The binder covered a patch of helices and loops on an HTH luxR-type domain-containing protein from Rathayibacter, where hydrophobic side chains lay among several arginines and an aspartate. All structures and outcomes described here were computed, and none was measured.

Target sequence: MPDNERFALTVVDGLSIERAALLALLSAALPQFPAADEASSDADTVALVDLDRVAPDEVTATLAELTSRYRGVVALSASNALESIRAVLRSDCAAFVWKGDDPGELVAAIVSVGSGRPWISETARRRFLSAGADRRPVLSPQESRVMRSYGAGAAVKTVALEMRIAEHTVRTYIKRIKTKYLEAGVTLESRVDFYRHLDGHDVARRNGGDRMRSALKEPVGHQGGDTAA

Starting sequence of the 87-residue minibinder: SEEEKAELAEKLFEELLYEFNQLMDQAADPESDPNENFAQAEYLLRETKKFKKKYDNPDFEILYVIIQQFKRDYKEYVAKLKKKKQQ

Predicted starting complex, target first:
Amino acid sequence: MPDNERFALTVVDGLSIERAALLALLSAALPQFPAADEASSDADTVALVDLDRVAPDEVTATLAELTSRYRGVVALSASNALESIRAVLRSDCAAFVWKGDDPGELVAAIVSVGSGRPWISETARRRFLSAGADRRPVLSPQESRVMRSYGAGAAVKTVALEMRIAEHTVRTYIKRIKTKYLEAGVTLESRVDFYRHLDGHDVARRNGGDRMRSALKEPVGHQGGDTAA
Amino acid sequence: SEEEKAELAEKLFEELLYEFNQLMDQAADPESDPNENFAQAEYLLRETKKFKKKYDNPDFEILYVIIQQFKRDYKEYVAKLKKKKQQ
Repeated sequence: MPDNERFALTVVDGLSIERAALLALLSAALPQFPAADEASSDADTVALVDLDRVAPDEVTATLAELTSRYRGVVALSASNALESIRAVLRSDCAAFVWKGDDPGELVAAIVSVGSGRPWISETARRRFLSAGADRRPVLSPQESRVMRSYGAGAAVKTVALEMRIAEHTVRTYIKRIKTKYLEAGVTLESRVDFYRHLDGHDVARRNGGDRMRSALKEPVGHQGGDTAA
Repeated sequence: SEEEKAELAEKLFEELLYEFNQLMDQAADPESDPNENFAQAEYLLRETKKFKKKYDNPDFEILYVIIQQFKRDYKEYVAKLKKKKQQ
């Protein structure tokens, strides 16, 4: 292997049995990347850390310390909360893997961070790409502007002036926003209701990633009508 | 203001996310042009990189990684499509 492709593996802060089992699994899956020993330097080692064993208020500091020491860090978690994903990906040399992912995701994460590239597992990517779609209606950019300004207390006239559109147009956007929220099961009757729903509404997801992900994993030509690219 | 800047970053992120989801829908079609899809992915990488440097919003960093991973996976997918058509 090229020298830049050689690195060792370690599991930090794990229970002895869990650490040994994980290293044994990785030795079988990645025999080219041995468990770290006395000769290994941290800068040539990829570290695996179980975030579930790290105190929540210490996660950011722990990841900062590990990423400053090691060639790369793979963070494992039973939770796929967006805050955990954000904490891990503040560094260019870290990866996030959900413990429920296929083991191939862990292998890919290790290879990626060892090559200097961050990684997000499939389930975490799907969670991130769809975070707003299940809870919030899809608003157009103009509807989002109206939602933010009107919900923050601006009068219709003020919103219209800010956006350089007619007041009638602003009222039309307000009506469309109310309809979209009602279709999602939320009634916006008052300006206070708009204010209460300001956060999170700007992120819209399609499930196109799920179709593309499935297509990328399955052989092409096994089924007629496969449109996945 | 910092509040106005953060709101703009969220809106710009929404636009990039929307565009990326459209790219994923397009790329799922085996009849789509891979050169156009790669060009769009490169465009979205440049825009996301610009905004992750300009705004303090970690979601740009996450999206940047996701687009990079998509590009690698799509390259393999296109290669598989070419192999099957030659058979």

The binder's third helix laid I62, V65 and I66 across the target's I85, L89, P118, I120, F128 and L129, and its first helix added contacts alongside. Each mutant was compared with the parent sequence, meaning the best design up to that point.

## Mutant L63W

The change L63W, in the third helix, was predicted to be severely damaging. The binder's L63 had only grazed the target's F128, yet with tryptophan there the complex could not be modelled with confidence. The large ring may have crowded the interface or disturbed the binder's own packing.

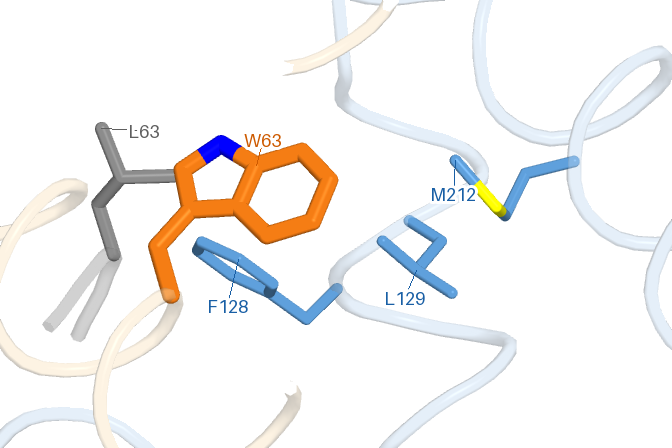
L63W near target F128, L129 and M212, with the old side chain in gray, the new one in orange and target residues in blue. Only one of the repeated predictions is pictured each time, with dashes for its possible hydrogen bonds; the discussion ignores those that don't recur across predictions.

## Mutant E10K

E10K, in the first helix, was predicted to be tolerated. Neither side chain made a lasting contact with the target, which probably explains why the charge mattered little. The binder shifted and its L17 met the target's L129, but with no net benefit the change was not kept.

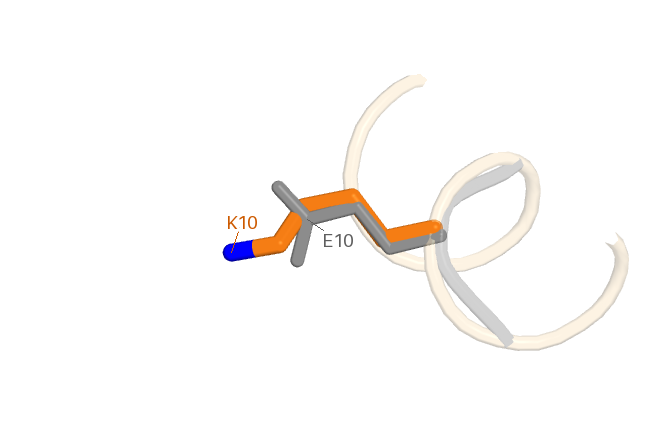
E10K, with the old binder superposed on the new pose and no target residue near enough to draw.

## Mutant I62S

With I62S, predicted affinity decreased sharply. The binder's I62 had nestled against the target's I85, R86, L89 and F128, and serine yielded no reliable binding arrangement. A small polar side chain presumably left this largely hydrophobic surface uncovered.

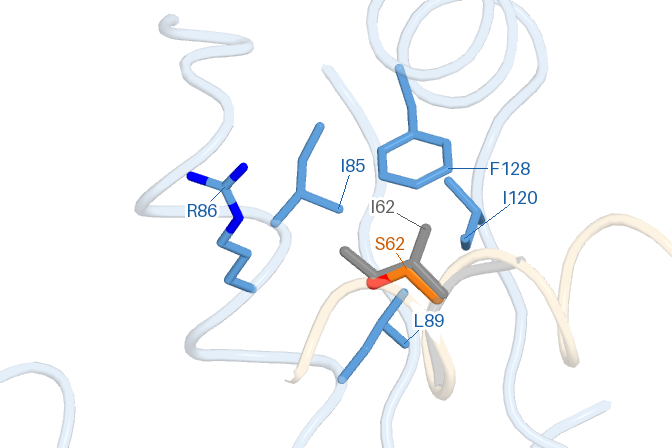
I62S superposed on the earlier pose, among target I85, R86, L89, I120 and F128.

## Mutant I62V

With I62V, predicted affinity increased. Valine, still branched and hydrophobic but one carbon smaller, kept the same target partners. The binder resettled, and its E61 moved away from the like charge of the target's D92 to rest against target R90. The smaller side chain may have allowed a more comfortable seating. I62V entered the parent sequence.

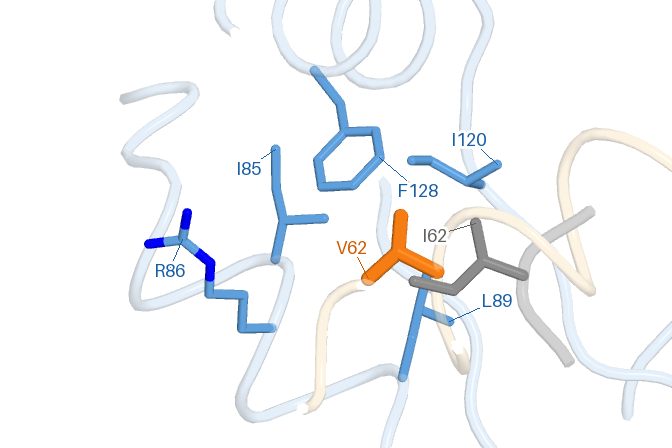
I62V among target I85, R86, L89, I120 and F128.

## Mutant L63E

The L63E mutant was expected to be a much weaker binder. The pose moved, but glutamate, like leucine, only brushed the target's F128 and L129, so the contacts did not explain the loss. Taken with L63W, the result suggested a position that accepted neither charge nor extra bulk.

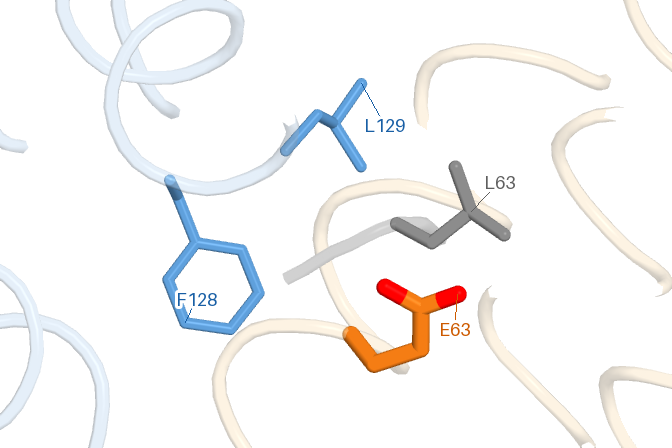
L63E beside target F128 and L129.

## Mutant Q69D

Q69D, farther along the third helix, was predicted to be highly damaging. The binder's Q69 had lain against the target's W119 and hydrogen-bonded to the backbone of target I120. With aspartate, no convincing complex emerged. Shorter, charged and lacking an amide donor, it probably could not reproduce that bond.

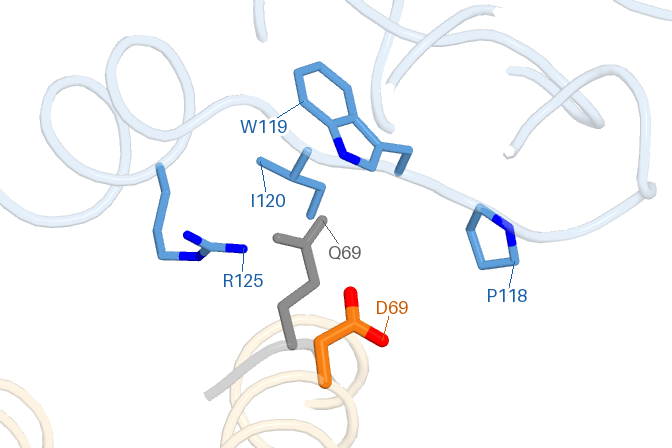
Q69D beside target P118, W119, I120 and R125.

## Mutant Q69T

Predicted affinity decreased steeply with Q69T. Threonine only skimmed the target's W119, I120 and R125, and the backbone hydrogen bond disappeared. In the shifted pose, binder V65 reached target I120 and binder R72 hydrogen-bonded to target S112, evidently without compensating. Since threonine is neutral, reach seemed to matter here regardless of charge.

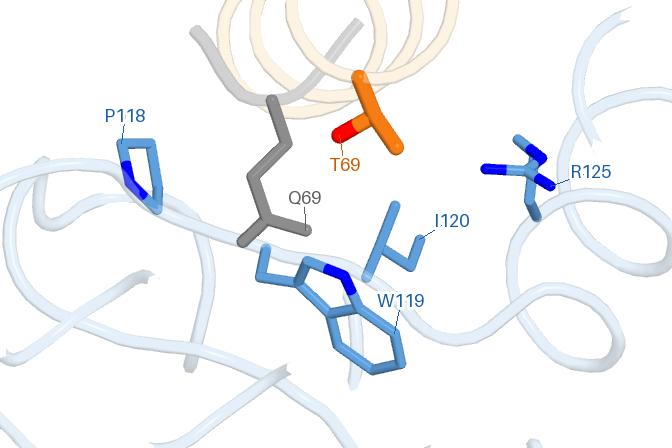
Q69T with target P118, W119, I120 and R125.

## Mutant E14K

E14K, in the first helix, left predicted affinity about the same. The binder's E14 had formed a salt bridge with the target's R135, whereas lysine made only glancing contact with target A184. The bridge apparently contributed little, as is common for ion pairs exposed to water. The parent sequence kept E14.

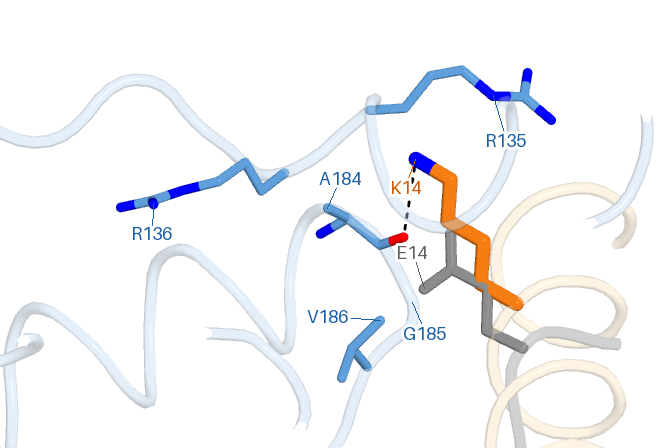
E14K near target R135, R136, A184, G185 and V186.

## Mutant F13L

The neighbouring change F13L was predicted to be tolerated. The binder's F13 had leaned on the target's F128, while leucine found no consistent partner in the adjusted pose. This aromatic contact seemed dispensable, perhaps because the third helix also covered that ring. The change was not carried forward.

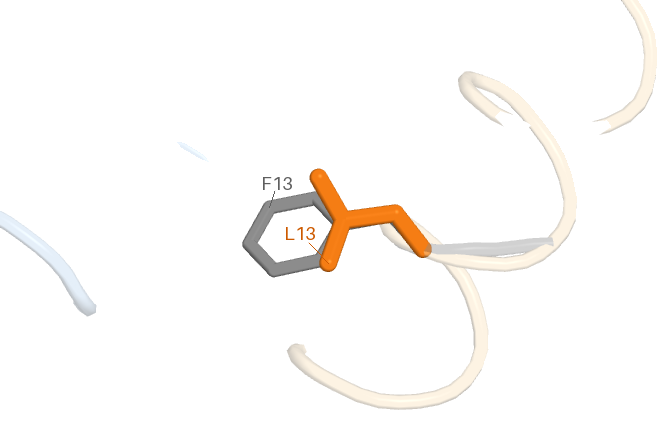
F13L, with the old binder overlaid on the new pose and no target residue within drawing range.

## Mutant A28V

The A28V mutant was expected to bind about as well as the parent sequence. In the first helix, A28 had touched the target's R211 and M212, and those contacts lapsed with valine as the binder moved. They probably added little, and alanine was retained.

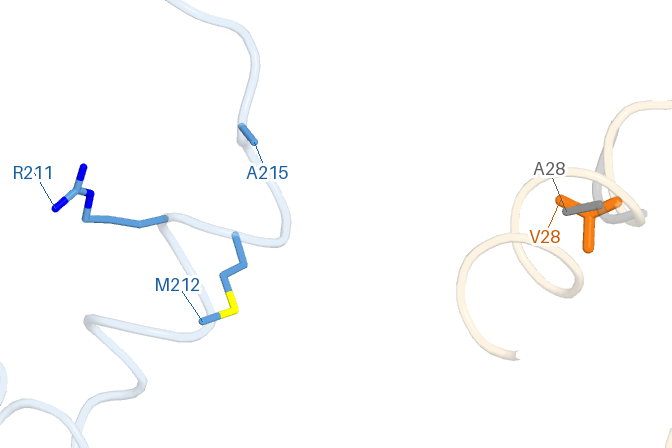
A28V near target R211, M212 and A215.

## Mutant D59E

D59E, early in the third helix, was predicted to be very damaging. The binder's D59 had made a salt bridge with the target's R86 while resting against target F128. Glutamate preserved the charge but gave no dependable pose, suggesting that one extra methylene misplaced the carboxylate.

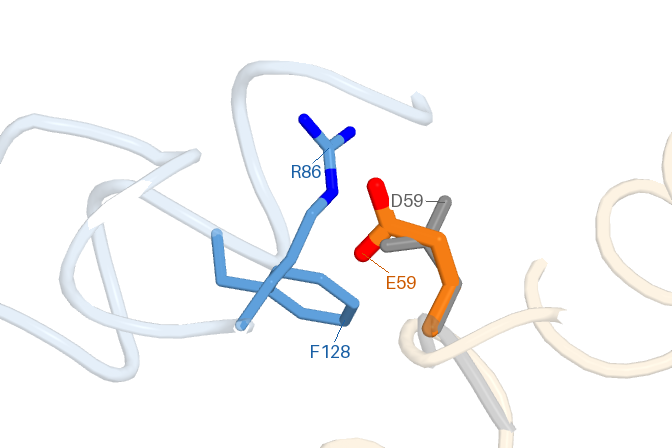
D59E superposed on the earlier pose, beside target R86 and F128.

## Mutant L81I

Predicted affinity was essentially unchanged by L81I. At the far end of the third helix, neither isomer engaged the target steadily, so the branching probably had little to influence. The pose shifted, but the parent sequence stayed as it was.

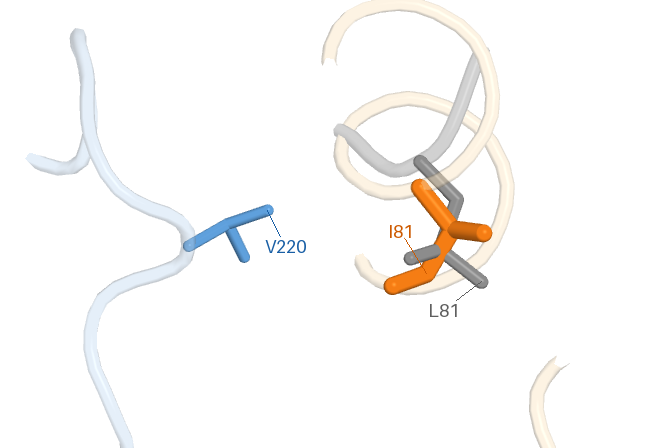
L81I near target V220.

## Mutant E61R

E61R, in the third helix, was predicted to be advantageous. Arginine kept the contact that glutamate had made with the target's R90 and added a salt bridge to target D92, the likely source of the gain. As the binder shifted, its V65 exchanged target W119 for I120, and its P58 left target R90. E61R joined I62V in the parent sequence.

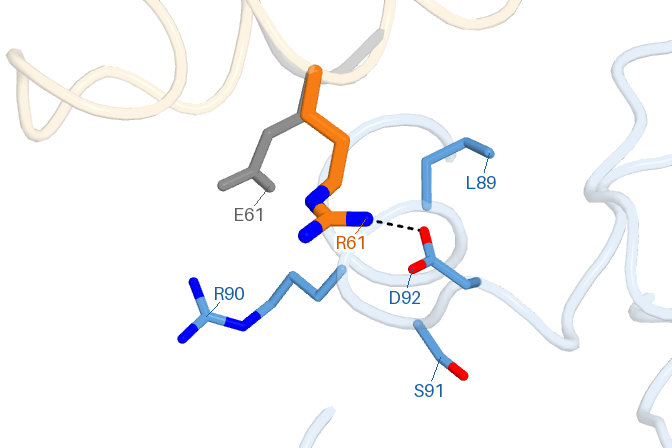
E61R beside target L89, R90, S91 and D92, with the old binder superposed on the new pose.

## Mutant V65I

The V65I mutant was expected to be a weaker binder. The binder's V65 had fitted against the target's L89, P118 and I120. Isoleucine lost the contact with I120, and binder V62 parted from target I85. The added carbon may have nudged the helix out of its seat, and the change was not kept.

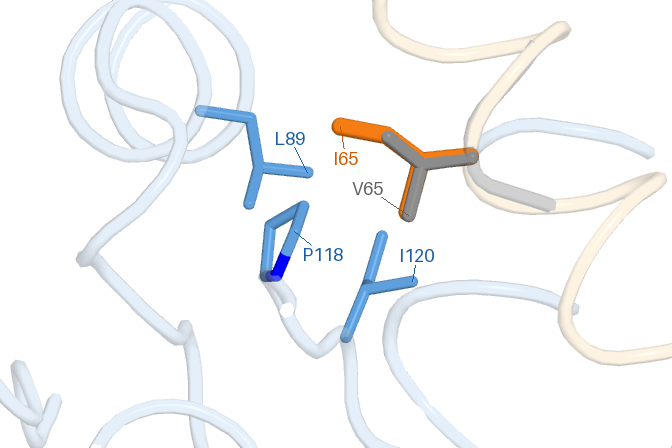
V65I against target L89, P118 and I120, with the old binder overlaid on the new pose.

## Mutant V62F

V62F greatly decreased predicted affinity. Valine had sat among the target's I85, L89 and F128, whereas the phenylalanine mutant could not be placed with confidence. Together with the serine and isoleucine results, this pointed to a hydrophobic hollow with limited room.

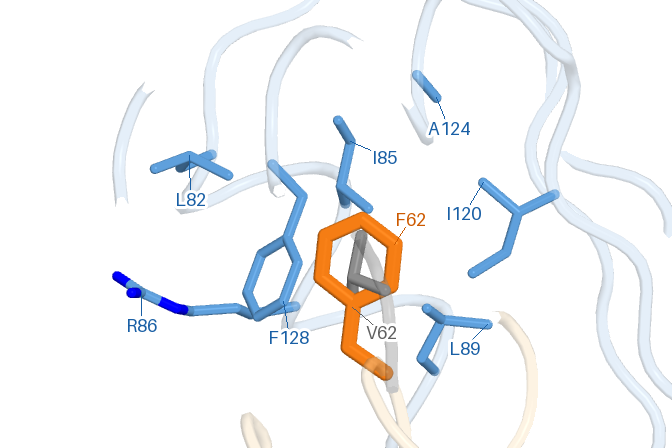
V62F among target L82, I85, R86, L89, I120, A124 and F128.

## Mutant Q69S

Q69S was predicted to be strongly damaging. Serine touched and hydrogen-bonded to the target's R125, but gave up glutamine's contacts with target W119 and the I120 backbone. Binder I66 also lost its hold on target I120. Like aspartate and threonine, serine appeared too short to stand in for glutamine.

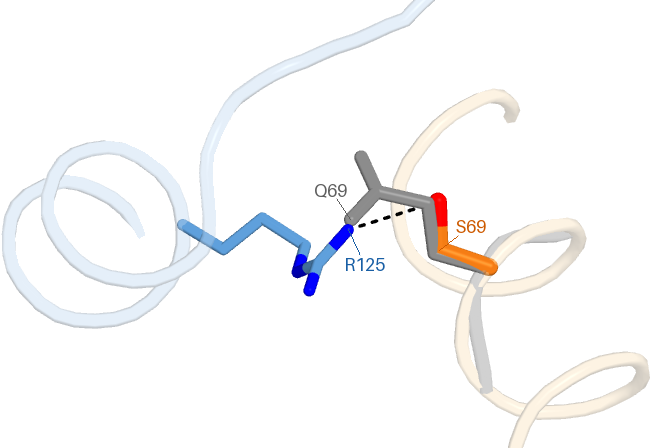
Q69S beside target R125, with the old binder superposed on the new pose.

## The resulting design

The best design carried E61R and I62V. It was expected to be a much stronger binder than the starting sequence, and its interface was modelled with confidence.

Final sequence: SEEEKAELAEKLFEELLYEFNQLMDQAADPESDPNENFAQAEYLLRETKKFKKKYDNPDFRVLYVIIQQFKRDYKEYVAKLKKKKQQ

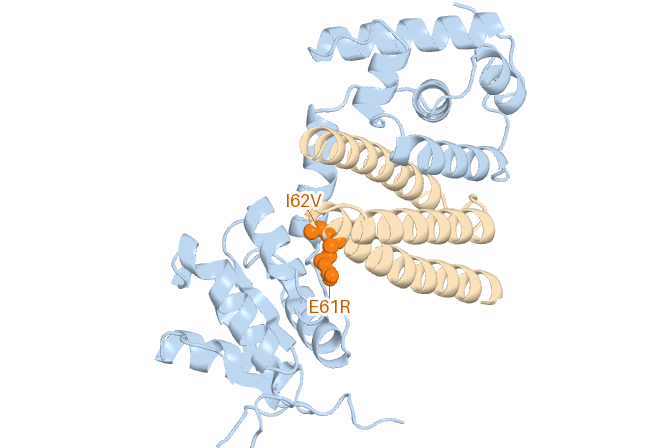
The whole final complex, with the target in pale blue, the binder in pale orange and the side chains changed by E61R and I62V as orange spheres.

The predictions favored an interface carried by the binder's third helix. At its centre, compact valines at positions 62 and 65 suited the surface formed by the target's I85, L89, P118, I120 and F128, with binder I66, which was never varied, packing alongside. Around them, the preferred polar residues were aspartate at 59 for target R86, arginine at 61 for target D92, and glutamine at 69 for target W119 and the I120 backbone. Leucine was favored at 63 despite its light contact.

The predictions disfavored larger side chains at binder positions 62 and 65, serine at 62, bulk or negative charge at 63, a longer acid at 59 and shorter polar residues at 69. They were largely indifferent to the changes tried at binder positions 10, 13, 14, 28 and 81.